The target is the PhnB protein from Parvularcula.

Target sequence: MTEMTQRVYAGMVVKDTKTALALYEKAFGARLGDVMEHDGAVLHASFELQGNTVFINDDLEMMPRRMHDGVQSVGFYVYFDDVDAAHKQAVDAGCEGLNEPSDMFWGDRTSVVKDPFGYVWTLAQQVRQMTPEEMEEARKAEGW

Starting binder sequence: RRRIKMKGLDEVSEGAQTVVFYAIDHLLQSMHIHGLKSVSEEEVRDLLRQLLRARGVDDVSDDEFDLMVDIVMEIVNQ

Every structure and effect described here comes from computational prediction, not measurement.

Q: Should mutating binder Lys5 to Gln be expected to gain binding?

A: No, predicted binding is neutral, and the starting design remains the current lead. This loop residue hydrogen-bonds to target His38 and Asp39 through its backbone, which either side chain allows. Gln adds contact with Asp39, to no clear benefit.

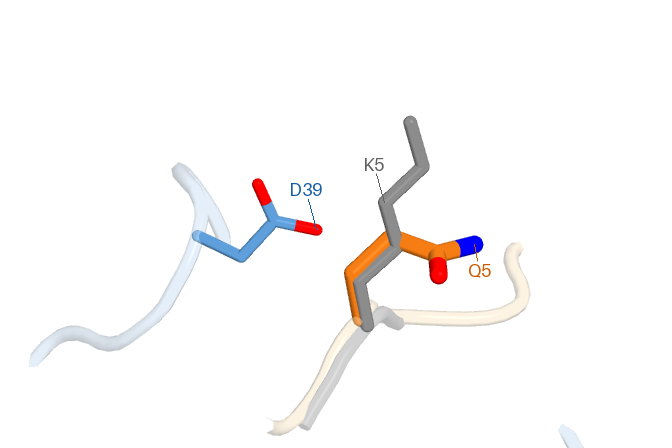
Lys5 to Gln beside target Asp39, with the old side chain gray, the new one orange and target residues blue. In every panel, a dashed line is a polar contact in that particular model; the text goes by what most predictions agree on, which may be fewer bonds.

Q: Should the mutant with Arg1 to Asp and Arg2 to Leu bind worse than the current lead?

A: No, it is predicted to bind about the same and is not kept. Asp1 removes a like charge near target Lys15. Leu2 trades arginine's hydrogen bonds to the target backbone at Asp39 and Gly40, and its packing on Ala41 and Leu60, for contact with Asp59. The backbone link to target Glu61 survives. Gains and losses may cancel.

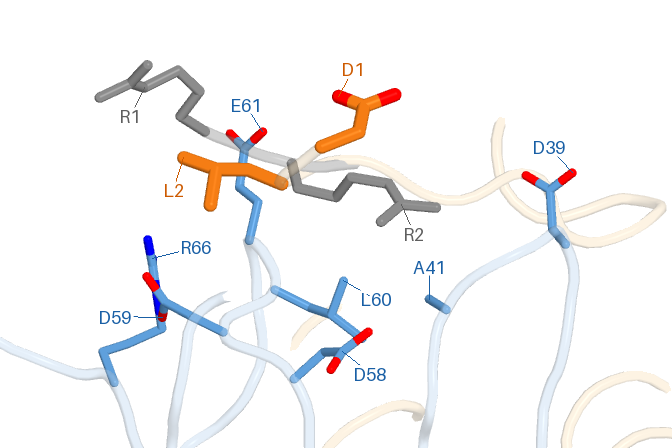
Arg1 to Asp and Arg2 to Leu, with target Asp39, Ala41 and Asp58 through Glu61.

Q: With Leu28 to His and Gln29 to Ser, which way does predicted binding move?

A: Downward, so both are dropped. In the binder's first helix, Leu28 rests against target Met36, Leu43 and His44, and the more polar histidine loses Met36. Ser29 still reaches target Phe55, but binder His32 loses its hold on His44, and binder Gln78 leaves Met36. Packing against the target's strands seems to loosen, though neither mutation can be singled out.

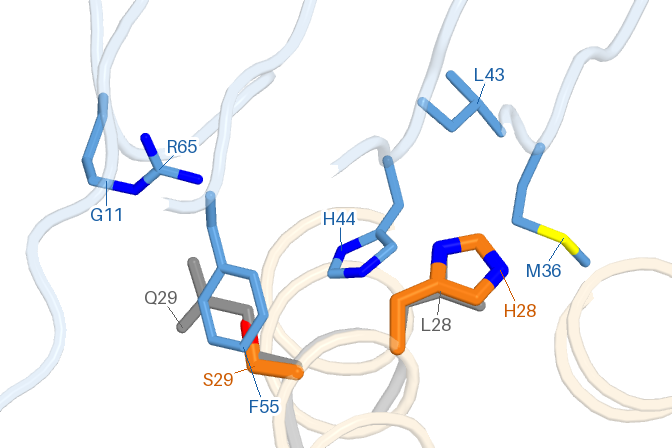
Leu28 to His and Gln29 to Ser, with target Met36, Leu43, His44 and Phe55.

Q: Does Ile24 to Glu count as a predicted gain in binding?

A: No, it loses binding in the prediction and is discarded. Ile24, in the first helix, only grazes target Leu43, and glutamate finds no lasting partner. Binder Ile4 also shifts from target Leu60 to His38 and Asp39. An unpaired charge beside a hydrophobic surface is plausibly costly.

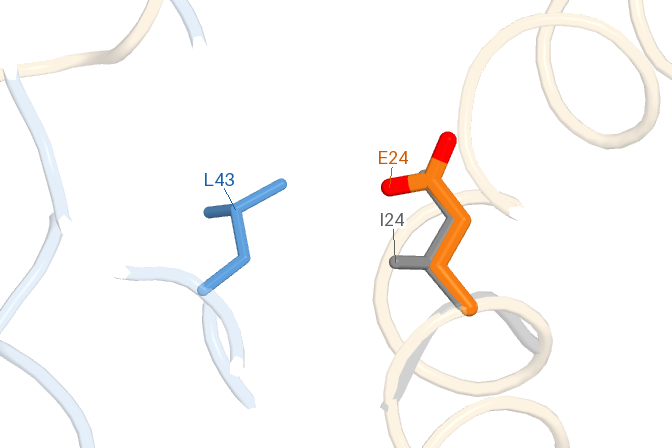
Ile24 to Glu near target Leu43.

Q: Is the mutant with Arg1 to Ser and Phe21 to Met expected to bind worse than the current lead?

A: No, it should bind better, and it becomes the current lead. Ser1 replaces the like charge near target Lys15 with a hydrogen bond to target Arg66. Met21, in the first helix, lies against target Met62 and Met63 as phenylalanine did, perhaps fitting more easily because it is flexible. Binder Arg2 gains a salt bridge to target Asp39, and binder Ile4 moves from Leu60 to His38. Either mutation, or both, could be responsible.

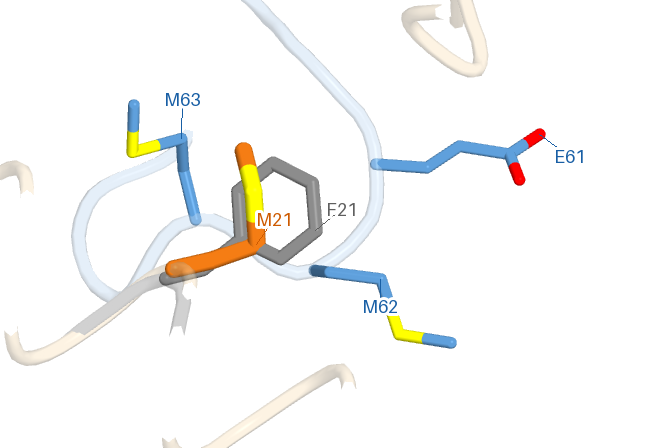
Phe21 to Met, with target Glu61, Met62 and Met63.

Q: For Arg2 to Ser, what is the direction of any predicted change in binding?

A: There is none, and Arg2 stays. Serine gives up the salt bridge and hydrogen bonds at target Asp39 and Gly40, along with Ala41, but keeps Leu60 and the backbone bond to Glu61. Exposed polar contacts compete with water, which may explain why losing them costs so little.

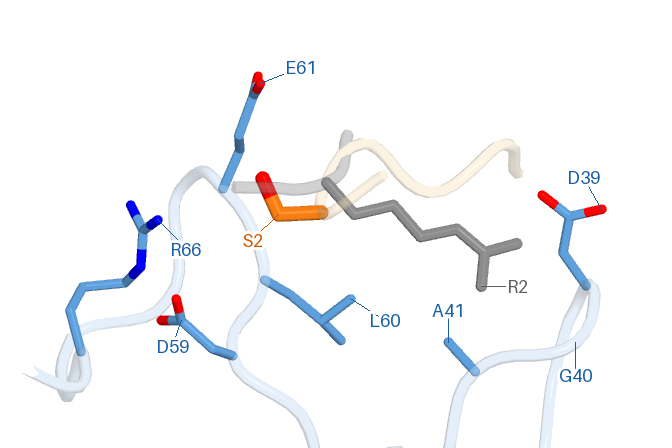
Arg2 to Ser, with target Asp39 through Ala41 and Asp59 through Glu61.

Q: Should Arg2 to Ala together with Gln29 to Ile be considered a gain-of-binding mutant?

A: No, it is predicted to lose binding and is set aside. Ala2 keeps only backbone hydrogen bonds, to target Asp59 and Glu61. Ile29 meets target Phe55 just as glutamine did. Since serine is tolerated at position 2, suspicion falls on the branched Ile29, but alanine also gives up target Leu60, so the cause stays open.

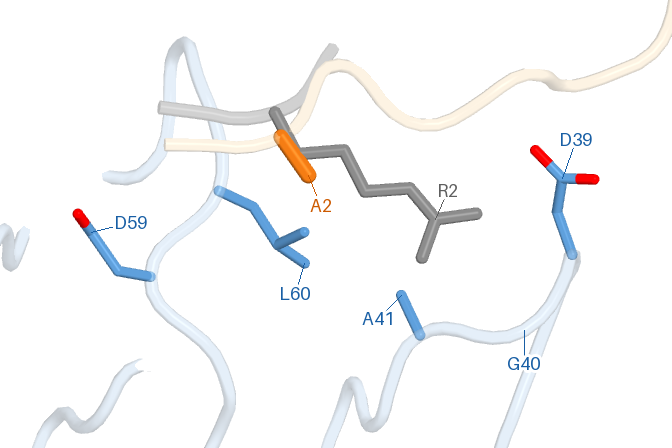
Arg2 to Ala, with target Asp39, Gly40, Ala41, Asp59 and Leu60.

Q: Would the Tyr22 to Trp mutant be expected to bind worse than the current lead?

A: No, about the same, so Tyr22 remains. Both rings lean from the first helix onto target Pro64, and the larger one finds no new partner. Binder Glu14 picks up target Met62 without changing the result.

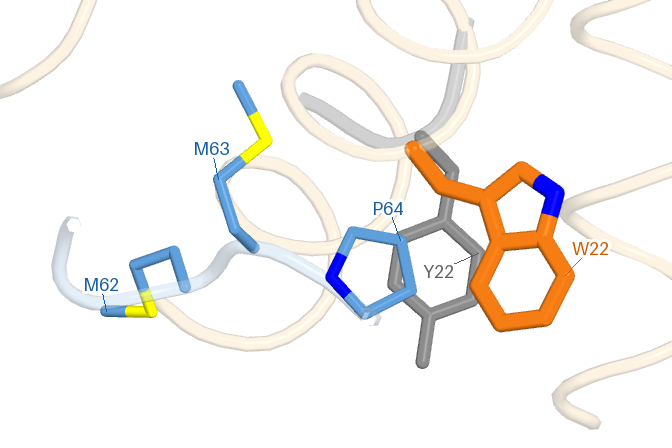
Tyr22 to Trp, with target Met62, Met63 and Pro64.

Q: In which direction do Arg3 to Met and Ile75 to Ala take predicted binding?

A: Downward, and neither is kept. Met3, in the opening loop, touches target Glu61 and Met62 but cannot form arginine's salt bridge to Glu61. Ala75, in the third helix, no longer reaches target His38. Binder Met6 moves against His38, while binder Arg2 and Lys5 lose their bonds to target Asp39. The lost charge pair and the lost bulk could each contribute.

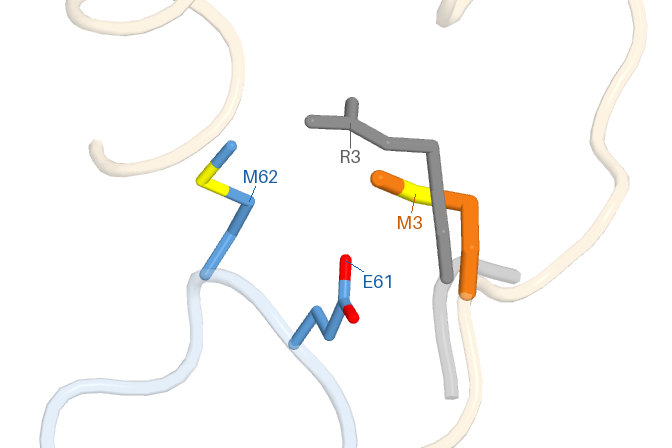
Arg3 to Met, with target Glu61 and Met62.

Q: Is a gain in binding predicted for Met6 to Tyr with Tyr22 to Leu?

A: No, a loss is predicted, and the current lead stands. Tyr6 presses on target His38, which methionine only brushed, and Leu22 keeps target Pro64. Binder Ile4 loses target Leu43, and the salt bridge of binder Arg2 switches from target Asp39 to Asp58. The bulky ring may displace the opening loop, although it is not tested alone.

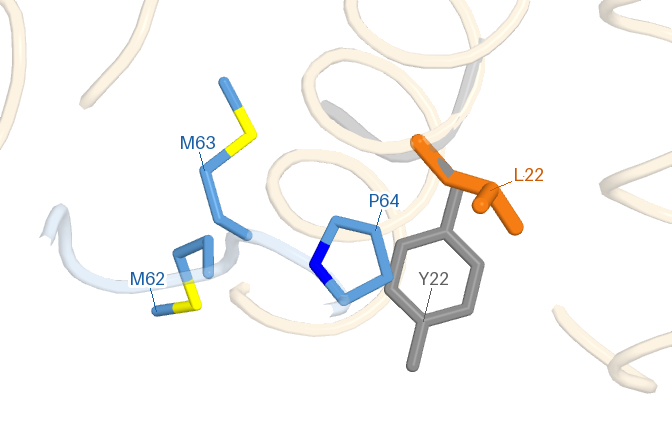
Tyr22 to Leu, with target Met62, Met63 and Pro64.

Q: Should the Asp25 to Thr mutant bind worse than the current lead?

A: No, its predicted binding is about the same, and Asp25 is retained. From the first helix, aspartate touches target Met63 and Pro64 and forms a salt bridge with Arg65. Threonine keeps only Pro64, suggesting that the salt bridge is dispensable with a small polar replacement.

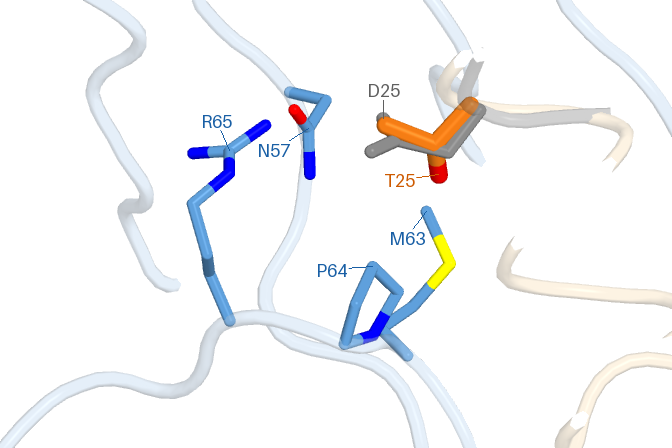
Asp25 to Thr, with target Asn57, Met63, Pro64 and Arg65.

Q: For His32 to Asp, which way does predicted binding go, if it moves at all?

A: Upward, and this mutant becomes the current lead. Asp32, in the first helix, keeps histidine's hydrogen bond to target His44 and its packing on His44 and Phe55, then adds a hydrogen bond to target Ser46. Binder Gln29 also settles against His44. A compact carboxylate can accept hydrogen bonds from both neighbors at once, which probably explains the improvement.

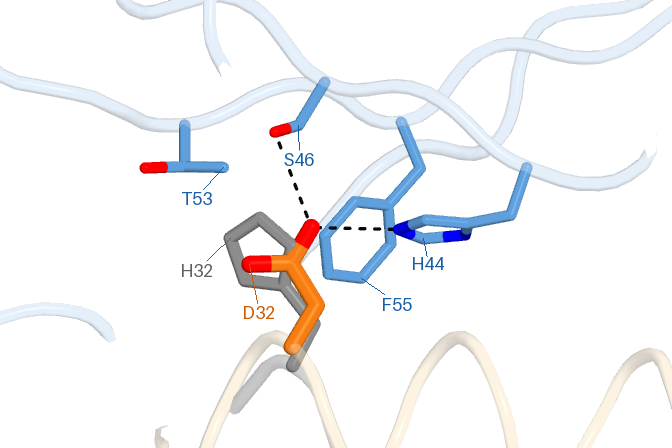
His32 to Asp, with target His44, Ser46, Thr53 and Phe55.

Q: Should Ser1 to Leu with Glu14 to Ser be expected to gain binding?

A: No, the prediction is a loss, so both are dropped. Ser1 now only skims target Glu61 and Arg66, whereas leucine lies against both, plus Asp59 and Leu60. In the first helix, Ser14 gives up glutamate's contact with target Met62. That loss may matter, or leucine may be poorly suited to such charged surroundings.

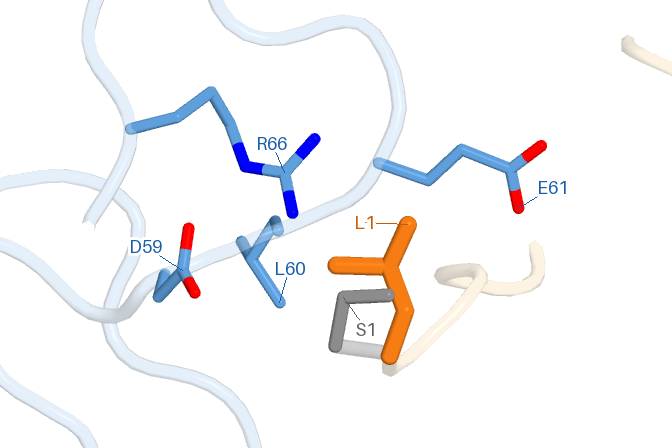
Ser1 to Leu, with target Asp59, Leu60, Glu61 and Arg66.

Q: Is Asp25 to Phe predicted to bind worse than the current lead?

A: Yes, worse, and it is not carried forward. The ring contacts target Met63, Pro64 and Arg65 but forfeits the salt bridge. Binder Gln29 gains a hydrogen bond to Arg65, while binder Tyr22 loses Met63. Threonine also lacked the salt bridge without penalty, so phenylalanine's bulk or hydrophobicity is the likelier problem.

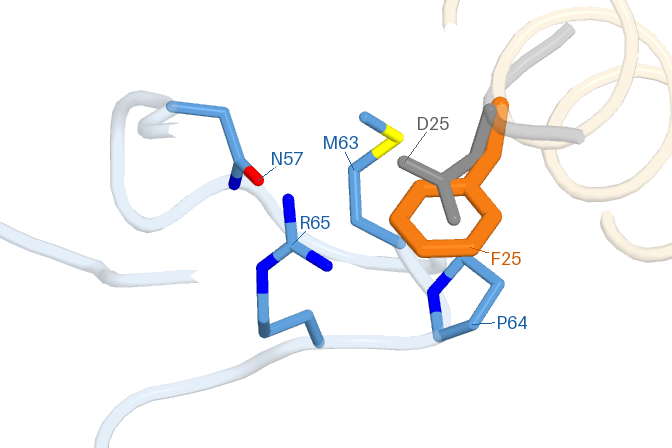
Asp25 to Phe, with target Asn57, Met63, Pro64 and Arg65.

Q: What direction does predicted binding take with Glu14 to Arg and Tyr22 to Ser?

A: It holds level, leaving the current lead in place. Arg14 touches target Met62 as glutamate did, hinting that reach matters more than charge there. Ser22 loses target Met63 and hardly meets Pro64, with no evident cost in this pairing.

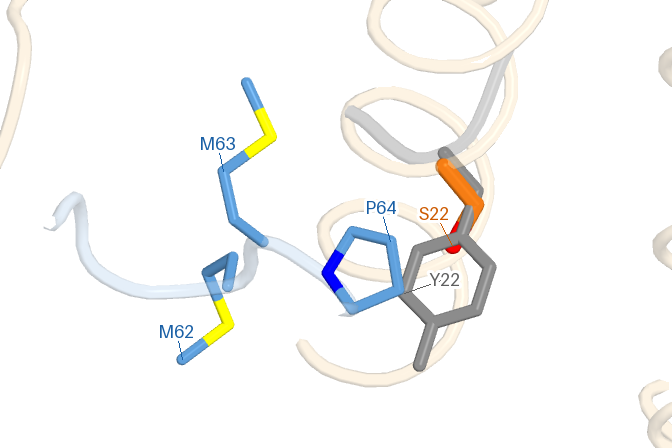
Tyr22 to Ser, with target Met62, Met63 and Pro64.

Q: Does combining Tyr22 to Ser with Asp25 to Phe give a predicted gain in binding?

A: No, it gives a predicted loss and is discarded. Ser22 withdraws from the target's Met63 and Pro64, while Phe25 again covers them and touches Arg65 without a salt bridge. Phe25 is unfavorable by itself, and shrinking its neighbor does not rescue it, so crowding against Tyr22 is probably not the whole explanation.

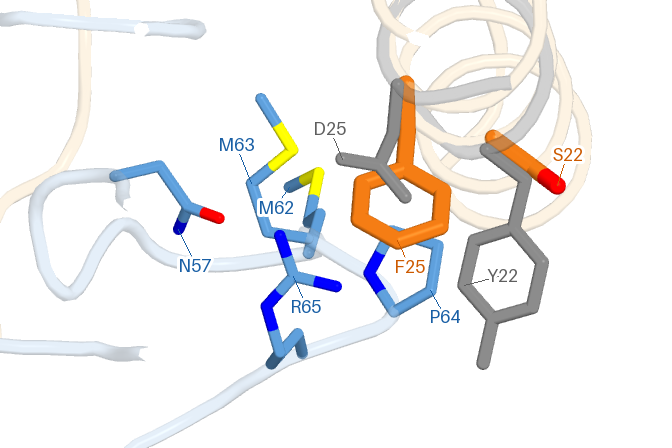
Tyr22 to Ser and Asp25 to Phe, with target Asn57 and Met62 through Arg65.

Q: Should Tyr22 to Ser on its own bind worse than the current lead?

A: No, it is predicted to bind about equally, and the lead is unchanged. Nearly all of this position's contact with target Met63 and Pro64 disappears, so the ring apparently contributes little. This also points to Phe25 as the liability in the previous mutant.

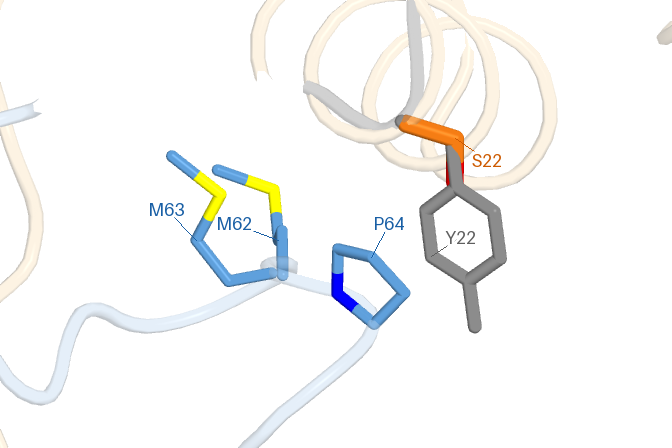
Tyr22 to Ser alone, with target Met62, Met63 and Pro64.

Q: With Gln17 to Asp and Tyr22 to Ile, where does predicted binding head?

A: Downward, so neither is adopted. Asp17, in the first helix, still touches target Met62, and Ile22 keeps Pro64 but loses Met63. Binder Arg2 loses its salt bridge to target Asp39. Similar losses were tolerated earlier, so the contacts do not explain this result. A new charge beside methionine, or a branched residue in the helix, may be unfavorable.

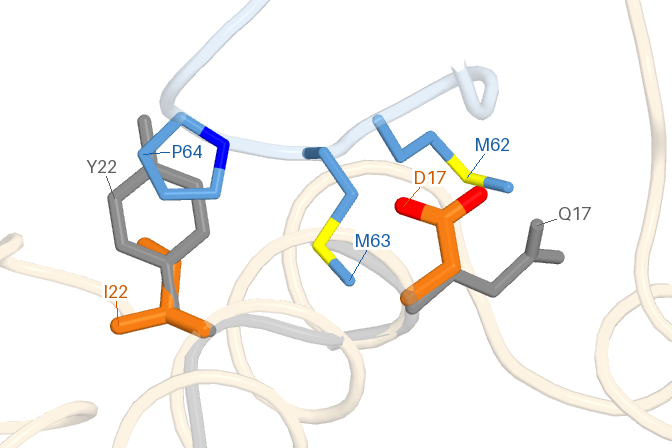
Gln17 to Asp and Tyr22 to Ile, with target Met62, Met63 and Pro64.

The best design overall carries Arg1 to Ser, Phe21 to Met and His32 to Asp. It is predicted to bind far better than the starting design, with a confidently modelled interface.

Final binder sequence: SRRIKMKGLDEVSEGAQTVVMYAIDHLLQSMDIHGLKSVSEEEVRDLLRQLLRARGVDDVSDDEFDLMVDIVMEIVNQ

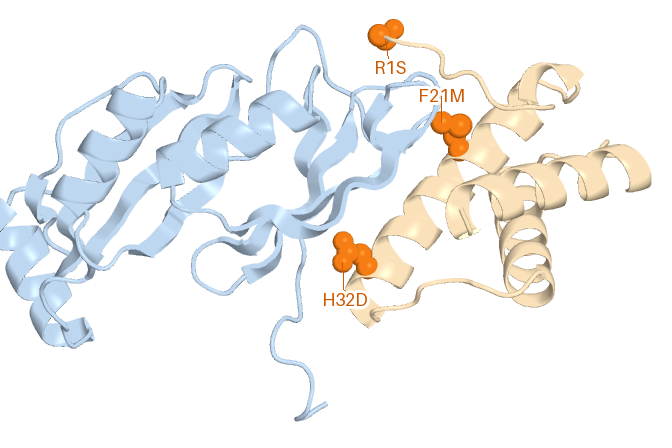
The final complex, with the target pale blue, the binder pale orange and the side chains that differ from the start as orange spheres.

Against this target, the predictions favor a helix that spans the strands and the neighboring loop. On the strands, the clearest preference is aspartate at binder position 32, hydrogen-bonding to target His44 and Ser46. Around it, the favored design has hydrophobic Leu28 on target Met36, Leu43 and His44, Gln29 on His44 and Phe55, and Ile33 on Tyr9 and Phe55.

Along target Met62 through Arg65, the predictions favor a small polar residue at binder position 25 and, tentatively, methionine at 21 and a long side chain at 14. Position 22 accepts tyrosine, tryptophan or serine. The binder's opening loop holds target His38, Asp39 and Glu61 through backbone bonds, with serine at position 1 and some freedom at position 2. Arg3 against target Glu61 and Ile75 against His38 seem worth preserving, since replacing them together lowers predicted binding.

The predictions argue against glutamate at binder position 24 and phenylalanine at 25. From paired mutations, they also counsel caution with a polar residue at 28, a replacement for Gln29, a bulky ring at 6, leucine at 1 or aspartate at 17.